# A minibinder for a Globodera SPRY domain

A phenylalanine on an exposed strand marks the site on this target, a B30.2/SPRY domain-containing protein from Globodera. The 65-residue starting binder pairs its second strand with that strand and lays a helix alongside.

Target: YRSVRAKEPIPKNPFGIFYYEVTIVGKRDSDSNICIGLASKQMPLDKCVGFYNGTYAYGSWGVFMGHAIEEGRAPRVGNPPAFGVGDVVGCGLNLATRQIIYTKNGQRLDTAGLFVNSAAELFPCITSYNFV

Starting binder: MKRVIVDLSQERDPNSELTLPLRAVLIIDDDVDAEEVAERLADILKSLVEDEDNIASLTKEVEDV

Co-folded model of the target and the binder:
């Protein structure tokens, strides 16, 4: 895994929505996966956002990760779509309710019941990795 | 309410999957300092860049909602 994580946490505004988008651009390796989400400060940059405890992500193979942290189970809330080159993918947080937001090409995905832990500072984070 | 939008573009590195165009948005109350929020969002996006020399542009915008 190879991650970039923001050095600053998302703002602690008591209301409003924080949101960021990533446009997926071309790569030379056709088997690479991308995860977009929110990481904790302690997540090592050789780990995948969403697989590390206390982190949350949307994976390019069509999965929401990190929202059922106990026993490593991810809750299945609908069937999130896969994404790839040419897609614009978003991750956000309702700062009042702590509900996580994911989008694909501007379309809000069904994240009912997906919340982040309110105690931790969270940092925008993007992970890439290849199947080998 | 206001919408603060920051866009960051990078020079493409065809060997990297992480040199991505980025956009951040925060919705704030009318009495919040939008310029300070825009600078905070810009700092967040800049820190998502592997090499700051790859940054091609950064733009900030404030809209009424």

Every structure and binding outcome here is computed; nothing is measured. Each step makes several swaps in the binder and is compared with the current lead, initially the starting design.

## 1. What happens with P21→D, R23→H and L48→R?

Result: The variant scores far below the starting design. Binder L48 nestles among target V4, R5, A6 and P124, whereas arginine retains only V4 and P124, and its charge probably suits this largely nonpolar patch poorly. Binder D21 and H23 keep their backbone hydrogen bonds, though D21 stops packing against target T23.

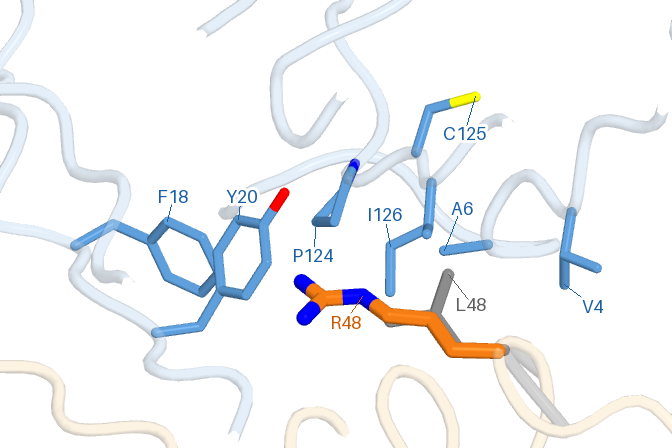
Binder L48→R near target V4, Y20 and P124, with the old side chain gray, the new one orange and target residues blue. These views use one predicted model apiece and draw its polar contacts as dashes; the discussion ignores those that don't recur across predictions.

## 2. How do E17→Y, I27→T and L48→H fare?

Result: The design is much less likely to bind, by the model. It has no reliable placement, so new contacts cannot be read. Losing binder E17's hydrogen bond to target S32, or making position 48 polar, could contribute.

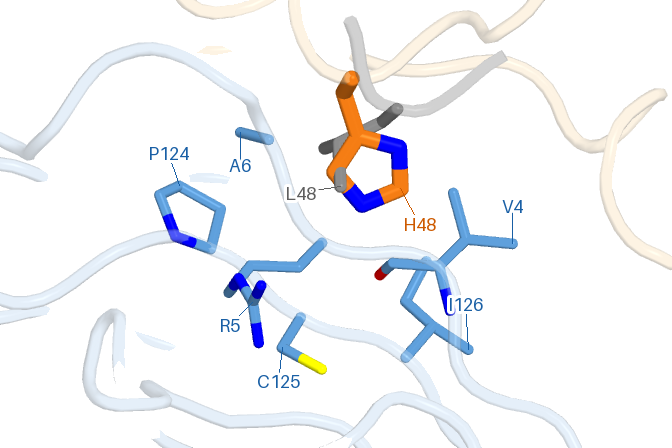
Binder L48→H with target V4, A6 and P124.

## 3. What follows from R23→K, R40→Q and L41→F?

Result: This set underperforms badly in silico. In the lead, binder R23 lies against target E21, binder R40 hydrogen-bonds to the target P9 backbone, and binder L41 touches target F18. The variant's position is too uncertain to show which change matters.

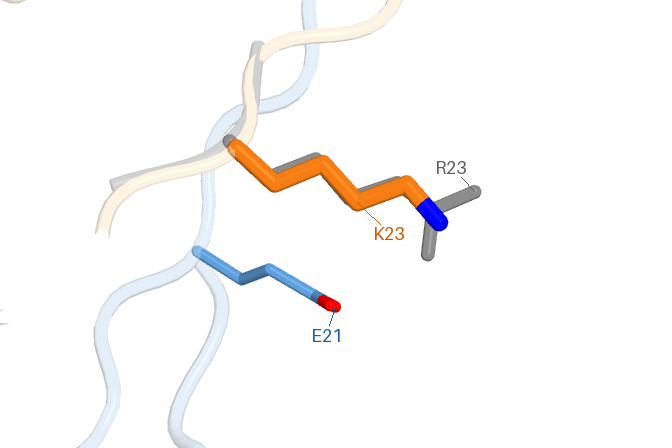
Binder R23→K with target E21.

## 4. What do L22→A, I27→L and I44→V do?

Result: The variant is inferior by the score. Binder A22 only grazes target V22, where leucine packs, and binder V44 trades target P11 for E8 while keeping P124. Smaller side chains plausibly leave a looser fit. Binder L27 preserves the backbone bond to target I17.

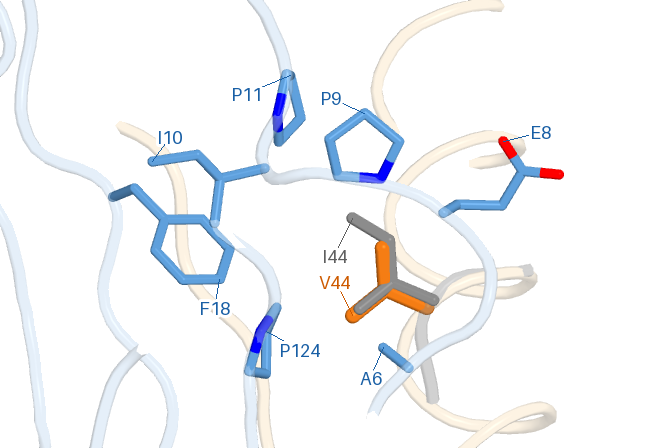
Binder I44→V near target E8, P11 and P124.

## 5. Where do E17→D, L22→K and A24→Y lead?

Result: They score far below the current lead. The model finds no dependable arrangement. Aspartate may fall short of target S32, lysine brings charge beside target V22, and tyrosine adds bulk near target Y19 and Y20, but these explanations remain guesses.

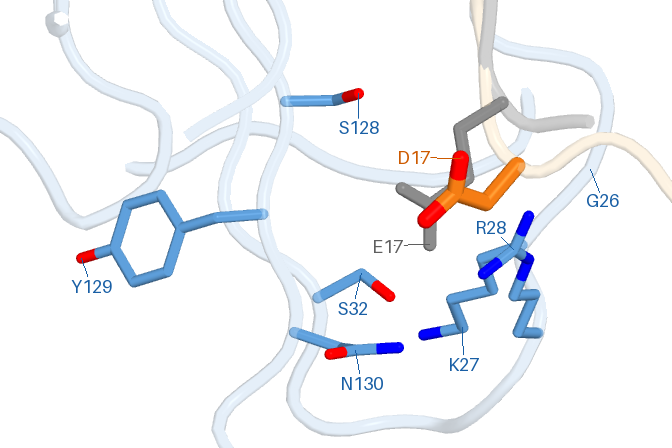
Binder E17→D near target K27, S32 and S128.

## 6. What about L20→S, P21→N and S47→D?

Result: This design outperforms the start in silico and becomes the current lead. Binder S20 gives up leucine's packing on target V22 and I126 but gains a backbone bond to target T23, while binder L18 gains one to target V25. Replacing proline, which lacks a backbone NH, may help the strands pair further. Binder D47 keeps serine's contacts with target A6 and K7.

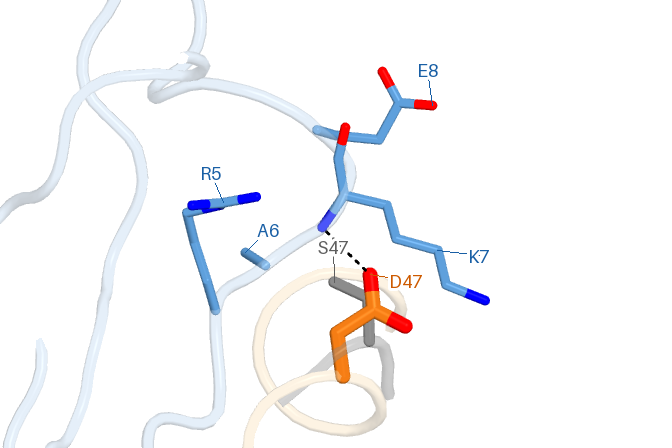
Binder S47→D beside target A6 and K7.

## 7. How does the model treat L18→N, D29→S and E50→K?

Result: The variant is less likely to bind, by the model. Binder E50 forms a salt bridge with target R2, and lysine replaces it with a probably repulsive pair of positive charges. Binder N18 gains a hydrogen bond to target S128, and binder S29 still touches target F15.

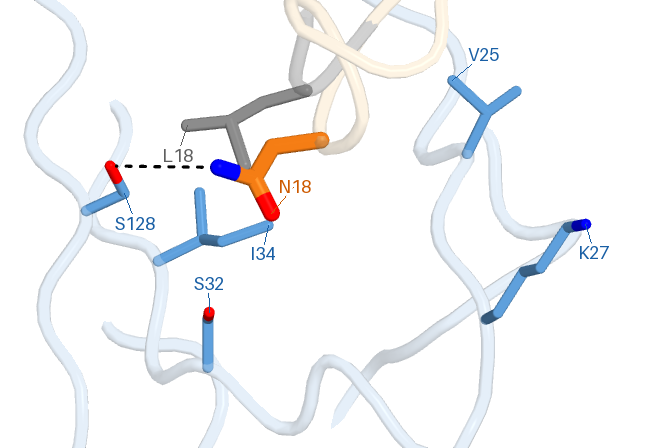
Binder L18→N near target V25, I34 and S128.

## 8. What comes of P14→Y, I27→V and L48→I?

Result: The combination scores below the current lead. Binder I48 picks up target A6 but loses V4, C125 and I126, suggesting that shape matters here as well as hydrophobicity. Binder Y14 remains marginal to the interface, and binder V27 keeps its backbone bond to target I17.

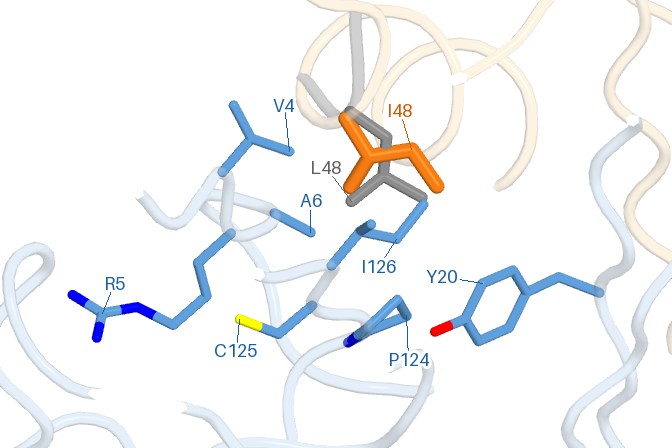
Binder L48→I among target V4, Y20, P124 and I126.

## 9. What is the effect of M1→F, L22→Y and R40→Y?

Result: The design scores about level with the current lead, which stays. Binder F1 and Y22 meet target F15 and V22, as their predecessors do. Binder Y40 retains target E8 and P11 and adds a hydrogen bond to the P9 backbone. These positions seem to accommodate rings without a net gain.

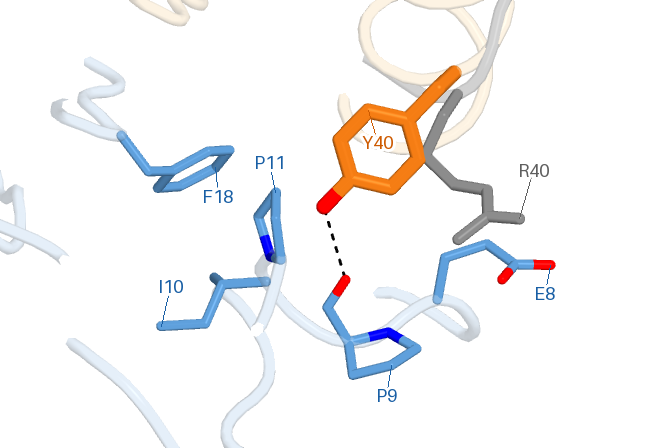
Binder R40→Y beside target E8, P9 and P11.

## 10. What happens with S20→P, N21→P and D29→L?

Result: The variant is far inferior by the score. Binder P20 loses the backbone bond to target T23, and binder L18 loses its bond to target V25, although binder P21 keeps its own to T23. Consecutive prolines likely disrupt strand pairing. Binder L29 still contacts target F15.

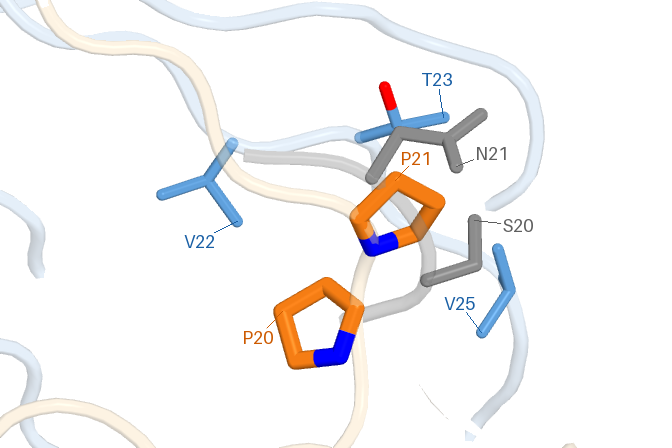
Binder S20→P and N21→P opposite target V22, T23 and V25.

## 11. How do V32→E, I44→M and E52→P fare?

Result: The design is more likely to bind, by the model, and takes over as the current lead. Binder M44 keeps target A6 and P124 and also reaches F18, perhaps because its long, flexible side chain fills the space better. Binder E32 only brushes target N13, and binder P52 has no lasting contact. Loop contacts shift too, so methionine cannot take sole credit.

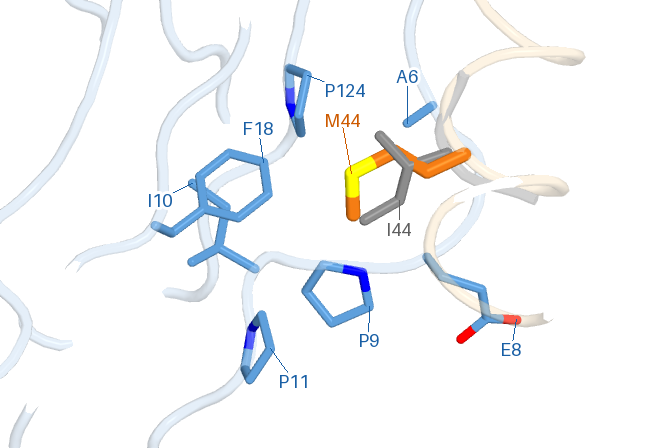
Binder I44→M among target A6, F18 and P124.

## 12. What do P14→D, L22→I and L41→M do?

Result: They underperform the current lead in silico. Binder M41 loses leucine's contact with target F18, a possible cause. Binder I22 still packs against target V22, and binder D14 makes no consistent contact.

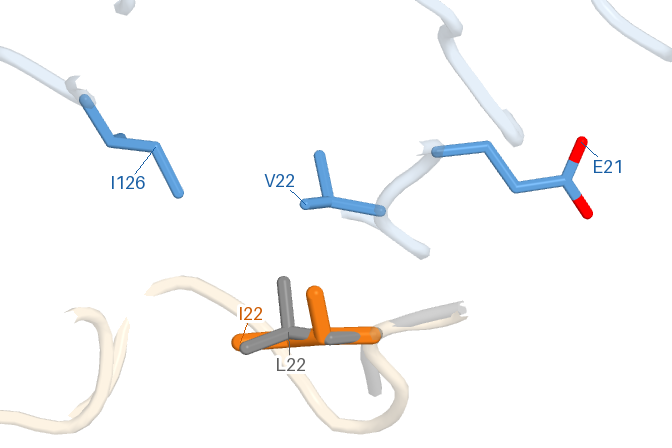
Binder L22→I near target E21, V22 and I126.

## 13. What follows from R12→E, N21→A and E63→I?

Result: The variant scores below the current lead. Binder R12 touches target G26 and hydrogen-bonds to the K27 backbone; glutamate does neither. Binder E17 also loses its salt bridge and backbone bond to target R28, suggesting a less secure loop. Binder A21 still pairs with target T23, and binder I63 stays off the interface.

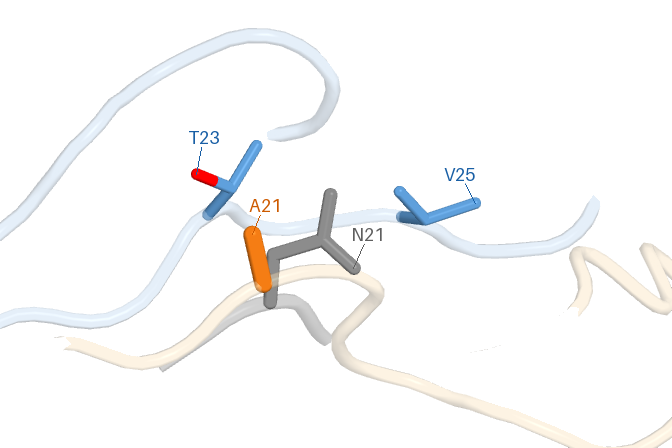
Binder N21→A beside target T23 and V25.

## 14. What about T19→N, V25→I and I27→D?

Result: This set is superior by the score and becomes the current lead. Binder I27 by now barely reaches target N13 and I17, whereas D27 hydrogen-bonds to both and packs against target G16. Aspartate can accept bonds from backbone NH groups, which may secure this end of the strand. Binder N19 and I25 preserve the backbone pairing at their positions.

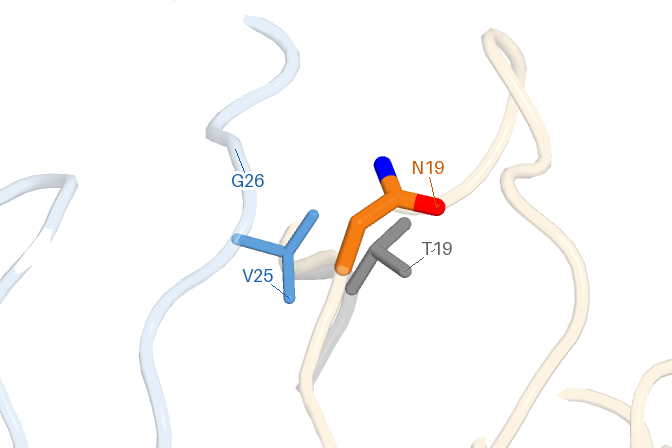
Binder T19→N beside target V25 and G26.

## 15. What comes of S16→K, D47→W and L48→Y?

Result: The design is much less likely to bind, by the model. Binder W47 loses the packing and backbone hydrogen bond at target K7. Binder Y48 keeps only target I126, giving up V4, R5, Y20 and P124. The rings are probably too bulky here. Binder K16, like serine, hardly touches target R28.

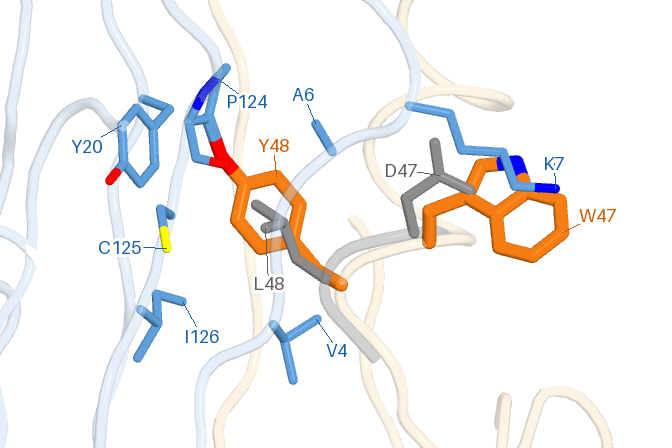
Binder D47→W and L48→Y near target A6, K7, P124 and I126.

## 16. Where do P14→K, L26→I and L48→R lead?

Result: The variant scores far below the current lead. As in step 1, binder R48 holds only target V4 and P124, and binder D27 now loses its bonds to target I17. Binder I26 still packs against target P11 and F18, while binder K14 remains peripheral.

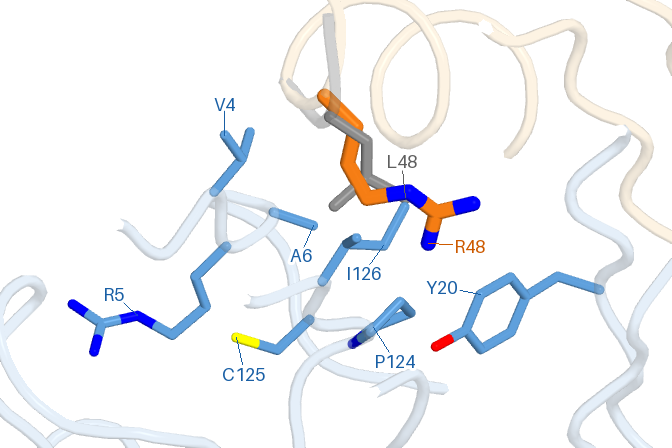
Binder L48→R among target V4, Y20, P124 and I126.

## Which design comes out on top?

The step 14 design is the best overall, carrying the swaps from steps 6, 11 and 14. It scores far above the start, and its predicted interface is confident.

Final binder: MKRVIVDLSQERDPNSELNSNLRAILDIDDDEDAEEVAERLADMLKDLVEDPDNIASLTKEVEDV

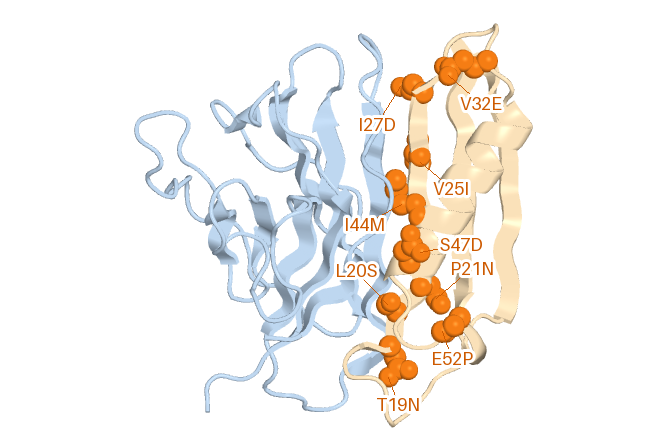
The final complex, with the target pale blue, the binder pale orange and side chains that differ from the start as orange spheres.

## What does this target want from a binder?

The predictions favor a long strand pairing, with binder positions 19, 21, 23, 25 and 27 bonded to the target backbone from G26 back to I17. They favor aspartate at binder 27, polar residues rather than prolines at 20 and 21, and glutamate at 17 against target R28.

They also favor nonpolar packing beside that strand: binder L26 and M44 on target F18, leucine or tyrosine at 22 on target V22, and especially binder L48 among target V4, Y20, P124 and I126. Serine or aspartate at binder 47 can bond to the target K7 backbone.

Every variant replacing binder L48 scores lower, though always with other swaps present. The predictions also argue against bulk at binder 47, lysine at 50 beside target R2, and glutamate at 12.